Researcher: The target is a nucleotidyltransferase from Phaeodactylibacter xiamenensis: MNTPDLNDLNYLLPKTKQVLLDLATFEWLKDYTFVGGSGLSLYLHHRLSEDIDLFTWKAKLNTPEILNHIERRFGTAFSIQLDTDKQLDLDVQGVKVTFFANDWDALRNNLHFTQNLYLANLDLLTGMKVNTLFLRARFRDYYDLYALNLEGFSVAEMYTIIERLMPGIRNTKWSPTGANGQHGER

The starting design is a 91-residue minibinder: MSEETRRKLLRIVDAGERRVKNLTPNIRKQFNDLREIIRSIGPVSEEEEQIKARRILELLLLLLPVEYVIPVMEQIGDPVNYDKIEEILER

Here is the predicted structure of the unmutated complex.
Amino acid sequence: MNTPDLNDLNYLLPKTKQVLLDLATFEWLKDYTFVGGSGLSLYLHHRLSEDIDLFTWKAKLNTPEILNHIERRFGTAFSIQLDTDKQLDLDVQGVKVTFFANDWDALRNNLHFTQNLYLANLDLLTGMKVNTLFLRARFRDYYDLYALNLEGFSVAEMYTIIERLMPGIRNTKWSPTGANGQHGER
Amino acid sequence: MSEETRRKLLRIVDAGERRVKNLTPNIRKQFNDLREIIRSIGPVSEEEEQIKARRILELLLLLLPVEYVIPVMEQIGDPVNYDKIEEILER
């Protein structure tokens, strides 16, 4: 599997790409890892994706710090959709941006992508996606996992990965896959 | 895992495999991998058993012909409707 580069951002919606690159200028973003369907689309090129999901291996988010930075940069062009100690859902310039935290002790690898933005490797993306299929909306998560299976992730490998993440993922309400028209109906 | 759940899962995997028109060596191996996983699960709580069963069934979806995916997926709930899944795959 090839490591994504800047040209692969064309598999995100234009507004998603713009917000992501704006966020990438923040020094504090290096504490987070770009995950979810949009992270996966950079590797697989299997669909356009529009959400931004940012993960940290910490027990809790520093939500006041995140919101302070977002407000300074975006002013009134953001809103809060969910705010807990482990998950912060924002709408930033019309793009769903989720920050979430879980301190599980597995799959702690990421790759530098551009500026302060780090990208999850495929093992982490796969484990999170299998867990998301278990927890909620099924067809788009199925489609993403099917694409991974065609790229060589066997069902045995997927099972092994999710079992390694099980305690951490089960304790997190993570829902990075929003409903949008380009991903079809859930 | 209870022996009842193990038996139901193994029957479902067998039924799913019978639906595959072009059973390549890779796909056959993946069906066998699921069987090996099912057989390897030891004693667990009812909650953990349900979680593991759903994970196995969701991964099975990746191996099924597309026409079975949505009907089977709809039965992977809380609780899993094992009998309906098997019935769908026997059609």

Where do they meet?

Modeller: At a mostly helical site. On binder helix 3, Leu59, Leu62 and Leu63 gather around target Val155, while Lys52 and Arg55 form salt bridges with target Glu163. From helix 2, Gln30 hydrogen-bonds to target Asn149 and the Val155 backbone. Every residue I number above 91 is the target's, and the rest are the binder's. All structures and outcomes here are computed, not measured.

Researcher: Call the best design so far the parent. Does p.Gln30Ala + p.Leu59Val weaken or strengthen its grip?

Modeller: It greatly weakens the predicted grip, and no reliable pose emerges. Alanine cannot make glutamine's side-chain hydrogen bonds, and valine has less reach toward Val155, Met158 and Tyr159. Either could matter.

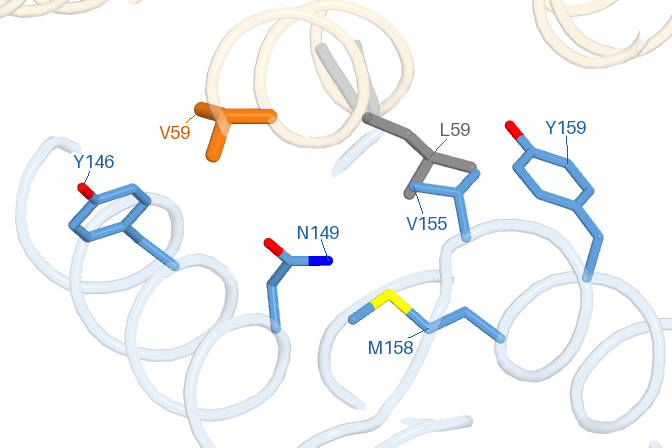
Binder p.Leu59Val near Val155, Met158 and Tyr159, with the old side chain gray, the new one orange and target residues blue. Here and below, any dashes link polar atoms that lie close in one sampled model; only those that persist from model to model count as bonds in the text.

Researcher: True or false: p.Ile37Leu + p.Leu59Ile binds less tightly than the parent.

Modeller: True, far less tightly in the prediction. Both original residues touch Tyr159. The mutations only move a side-chain branch, so shape may matter, but there is no dependable pose to check.

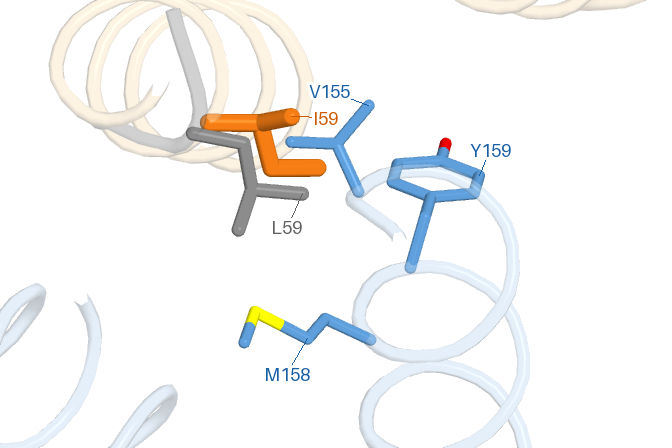
Binder p.Leu59Ile overlaid on the parent's pose, beside Val155, Met158 and Tyr159.

Researcher: Does p.Ile51Glu + p.Arg55Val outperform the parent?

Modeller: No, predicted binding is on par, so the parent stays. Val55 keeps Tyr159 but loses Ile162 and the Glu163 salt bridge. Position 51, which only grazed Phe134, now pairs with Arg170, perhaps compensating.

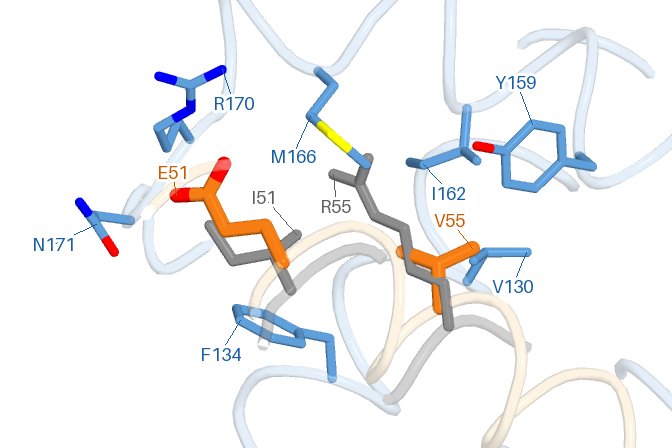
Binder p.Ile51Glu + p.Arg55Val with Phe134, Tyr159 and Arg170.

Researcher: What is your best estimate for p.Arg55Gln + p.Met73Ala?

Modeller: Weaker binding, by this estimate. Neutral Gln55 trades Tyr159, Ile162 and the salt bridge for Phe134, while Ala73 on helix 4 loses methionine's faint touch on Arg138 and Tyr142. The binder shifts, taking Arg54 off Phe134 and Ile56 off Tyr159.

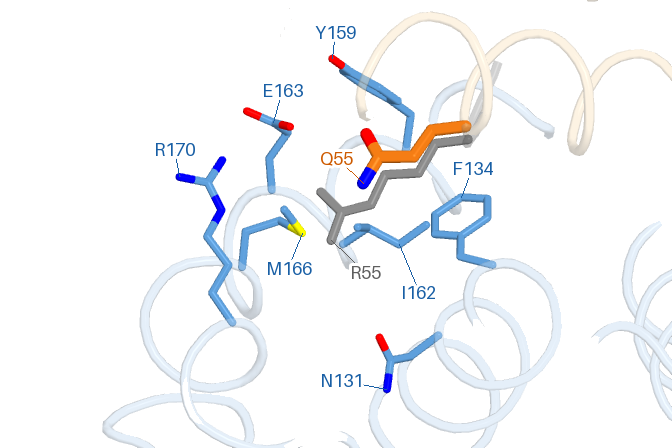
Binder p.Arg55Gln with Phe134, Tyr159 and Glu163.

Researcher: How does p.Ile51Ala + p.Leu59Arg compare with the parent?

Modeller: Its predicted affinity falls far short, with no trustworthy placement. Ile51 has little contact to lose, so I suspect the charge introduced into Leu59's hydrophobic surroundings, though neither mutation is isolated.

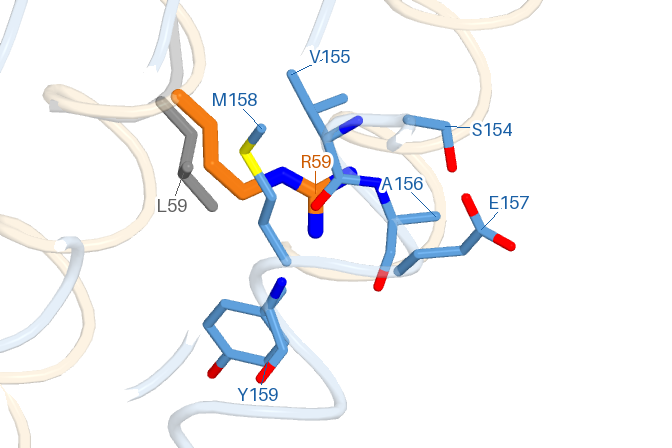
Binder p.Leu59Arg overlaid on the parent's pose, near Val155, Met158 and Tyr159.

Researcher: Would p.Leu62Val + p.Val80Ala make binding worse or better?

Modeller: Better, as modelled, and this mutant becomes the parent. The smaller Val62 keeps Leu145 and Val155, leaves Tyr142 and Met158, and meets Asn149. Arg54 gains a hydrogen bond to the Phe134 backbone, so helix 3 may sit better. Position 80, on helix 5, makes no lasting contact either way, but could contribute indirectly.

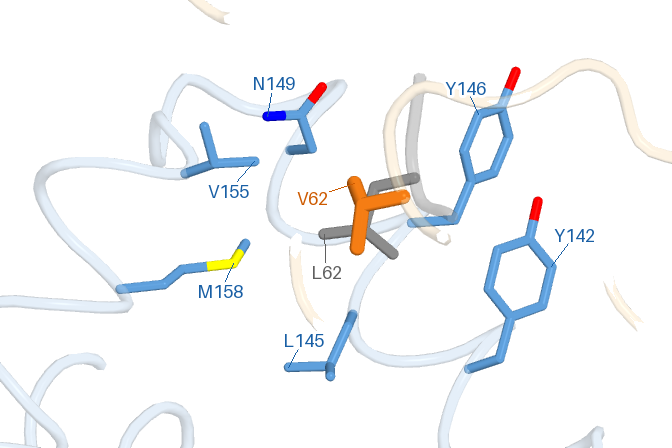
Binder p.Leu62Val with Leu145, Asn149 and Val155.

Researcher: Does p.Asp33Arg + p.Leu59Phe weaken or strengthen the grip?

Modeller: It is predicted to weaken it severely, leaving the pose uncertain. One mutation reverses a charge beside Ala156, and the other adds bulk near Val155, Met158 and Tyr159. I cannot separate their effects.

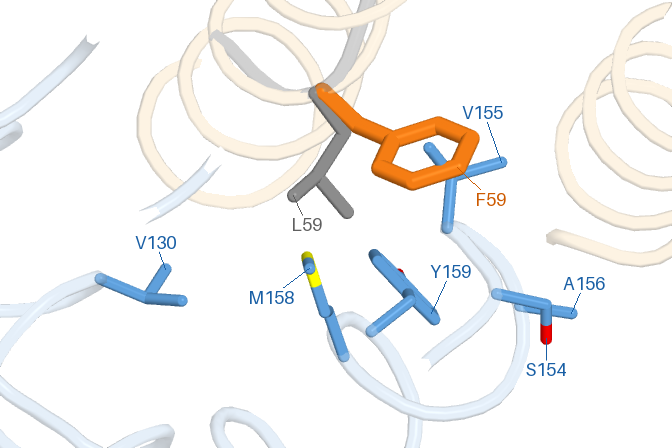
Binder p.Leu59Phe overlaid on the parent's pose, beside Val155, Met158 and Tyr159.

Researcher: True or false: p.Glu47Trp + p.Leu59Gln binds less tightly.

Modeller: True, computed binding is far weaker, with no convincing pose. Glu47 on helix 3 has no stable target contact, so a polar amide replacing Leu59 against nonpolar partners seems the likelier cause.

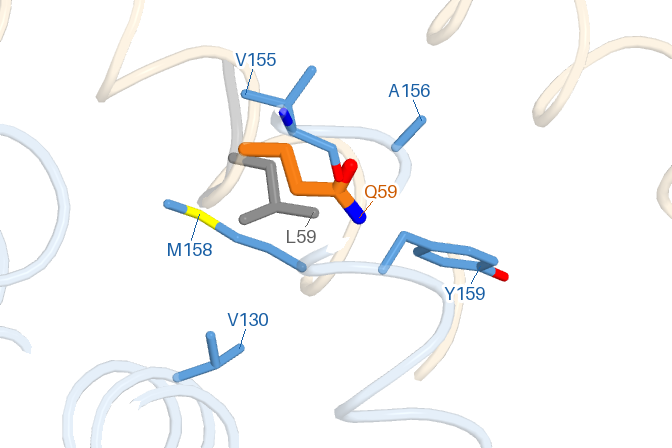
Binder p.Leu59Gln overlaid on the parent's pose, near Val155, Met158 and Tyr159.

Researcher: Is it correct that p.Met73Tyr outperforms the parent?

Modeller: No, it is predicted to underperform. In this parent, Met73 rests against Ala137, Arg138 and Tyr142. Tyrosine touches Arg136 and Ala137 and hydrogen-bonds to the Leu133 and Ala137 backbones, but leaves Arg138 and Tyr142, while Ile70 loses Phe139. Flexible methionine may fit better than a rigid ring.

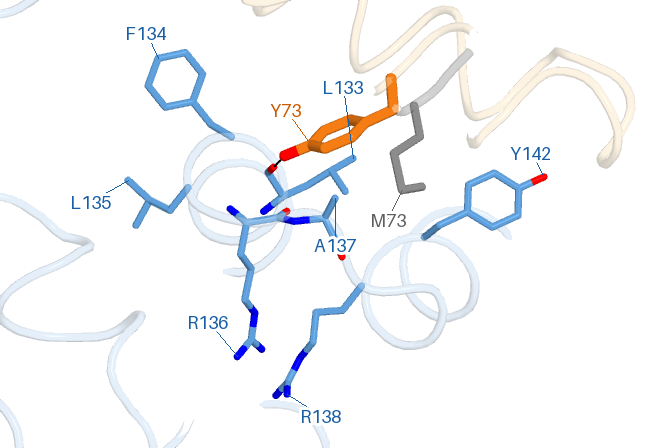
Binder p.Met73Tyr with Leu133, Arg136, Ala137 and Arg138.

Researcher: Would you estimate that p.Arg55Tyr strengthens, weakens or preserves binding?

Modeller: Strengthens, by this estimate, and it is carried forward. Arginine's Glu163 salt bridge, Tyr159 contact and hydrogen bond to the Met166 backbone go. The ring lies against Val130, Phe134, Ile162, Met166 and Ile169, and Lys52 also reaches Met166. Covering this hydrophobic patch apparently outweighs the lost charge pair.

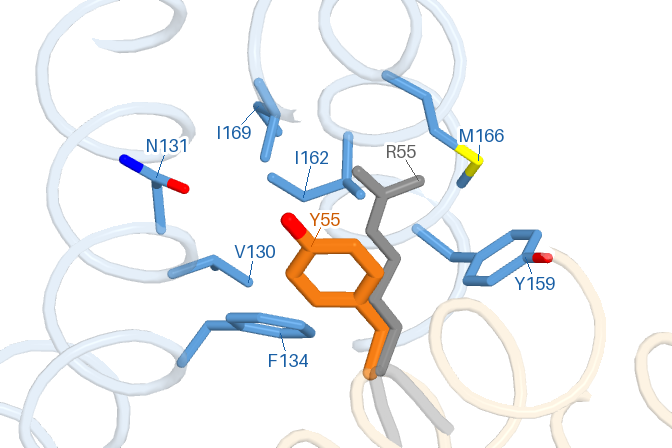
Binder p.Arg55Tyr with Val130, Phe134, Ile162, Met166 and Ile169.

Researcher: How does p.Glu58Leu + p.Leu59Phe compare in affinity?

Modeller: It closely matches the parent in the prediction and is not kept. Leu58 retains Leu133 and Phe134 without glutamate's hydrogen bond to the Phe134 backbone. Phe59 adds Val130 to leucine's contacts, and Tyr159 gains a hydrogen bond from Lys52 but loses Ile56. So phenylalanine can fit at 59 in this setting.

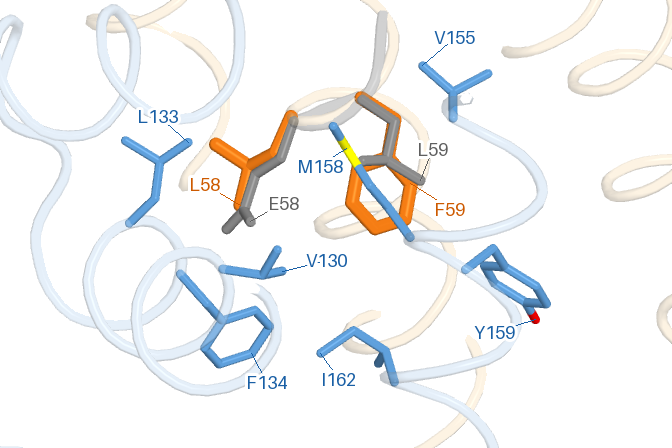
Binder p.Glu58Leu + p.Leu59Phe with Val130, Leu133, Phe134 and Tyr159.

Researcher: Would p.Asp33Gly + p.Glu58Arg be worse or better?

Modeller: Worse, as computed. Arg58 hydrogen-bonds to the backbones of Leu133, Phe134 and Arg136, but Arg54 loses its bond to Phe134. Gly33 hardly reaches Ala156, and Gln30 stops packing against Val155. Glycine may also loosen helix 2.

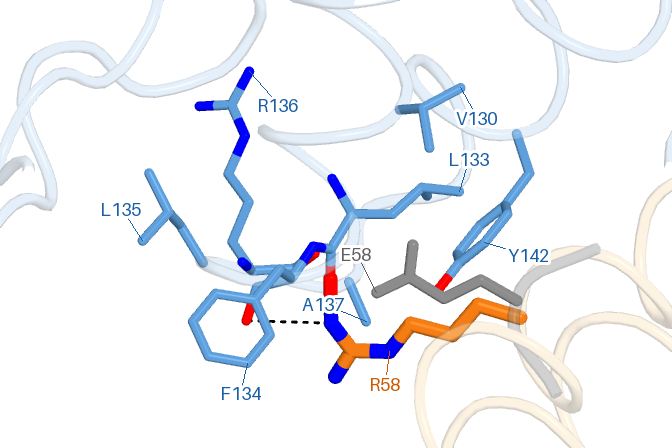
Binder p.Glu58Arg with Leu133, Phe134 and Arg136.

Researcher: Does p.Leu34Tyr + p.Leu61Tyr weaken or strengthen the grip?

Modeller: It sharply weakens the modelled grip. Tyr34 keeps Val155 and adds Ala156, and Tyr61 stays on Tyr142. Despite some new contacts elsewhere, Gln30 and Leu59 lose their packing against Val155, and Asp33 leaves Ala156. The larger rings may displace their neighbours.

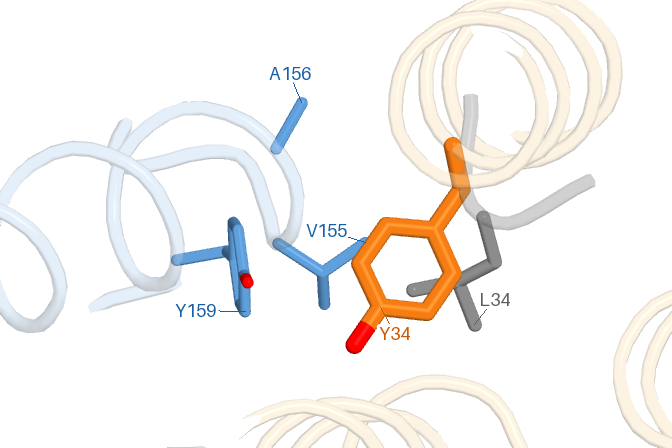
Binder p.Leu34Tyr with Val155, Ala156 and Tyr159.

Researcher: True or false: p.Glu58Ile + p.Leu59Val binds less tightly.

Modeller: False; it is predicted to bind more tightly and becomes the parent. Ile58 gives up the hydrogen bond but offers Leu133 and Phe134 a nonpolar surface. Val59 keeps Val155 and Met158 and releases Tyr159, which Tyr55 now touches, while Ile37 gains Ala156. Valine at 59 also appears in the first mutant, so its effect probably depends on the accompanying residues.

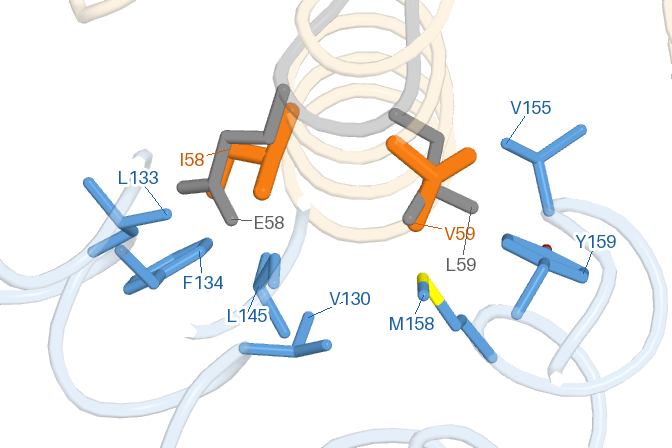
Binder p.Glu58Ile + p.Leu59Val with Leu133, Phe134, Val155 and Met158.

Researcher: Does p.Ile56Arg + p.Leu63Thr outperform this parent?

Modeller: No, it underperforms by a wide predicted margin and lacks a reliable pose. Ile56 lies against Tyr159 and Leu63 against Val155, so adding charge and polarity plausibly disrupts hydrophobic packing.

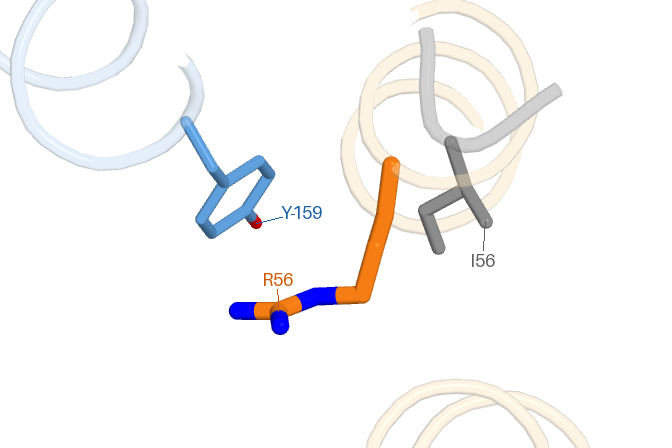
Binder p.Ile56Arg beside Tyr159.

Researcher: What is your estimate for p.Asp33Tyr + p.Tyr55Phe?

Modeller: Much weaker predicted binding. Phe55 keeps most of the hydrophobic patch but loses Tyr159 and the hydrogen bond that Tyr55 makes to Asn131 in this parent. Tyr33 still touches Ala156, while Ile37 no longer does. The missing hydroxyl, the bulk at 33, or both could be responsible.

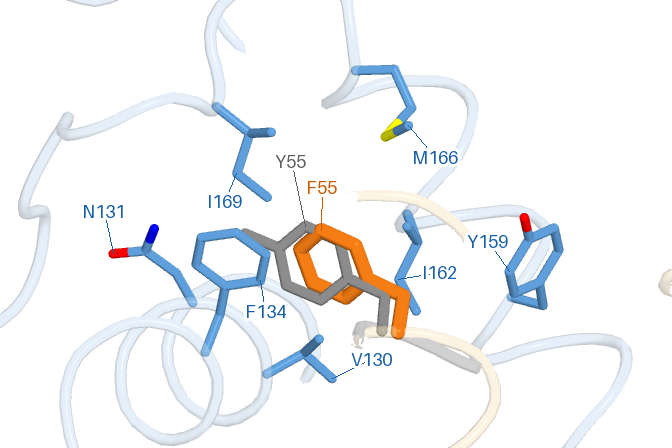
Binder p.Tyr55Phe with Asn131, Phe134 and Tyr159.

Researcher: Which design is best overall?

Modeller: The one carrying p.Arg55Tyr + p.Glu58Ile + p.Leu59Val + p.Leu62Val + p.Val80Ala. It has a confidently modelled interface and is predicted to bind far better than the start: MSEETRRKLLRIVDAGERRVKNLTPNIRKQFNDLREIIRSIGPVSEEEEQIKARYILIVLLVLLPVEYVIPVMEQIGDPANYDKIEEILER

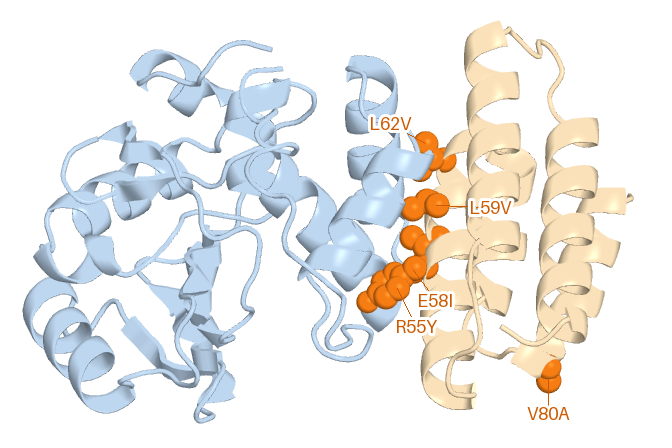
The final complex, with the target pale blue, the binder pale orange and side chains that differ from the start as orange spheres.

Researcher: What does this target want from a binder?

Modeller: The predictions favor a largely hydrophobic face on helix 3. The clearest preference is tyrosine at 55, covering the patch around Phe134 and Ile162 and hydrogen-bonding to Asn131. Isoleucine at 58 and valines at 59 and 62 suit the surface formed by Leu133, Leu145, Val155 and Met158, though each comes from a double mutant. Around them, the favored design keeps Gln30's hydrogen bonds, Lys52's salt bridge, aliphatic residues at 34, 37, 56, 61 and 63, and methionine at 73.

The predictions disfavor tyrosine at 73. On the less certain evidence of paired mutations, they also argue against polar or charged residues at 56, 59 and 63, tyrosines at 34 and 61, and replacing Asp33.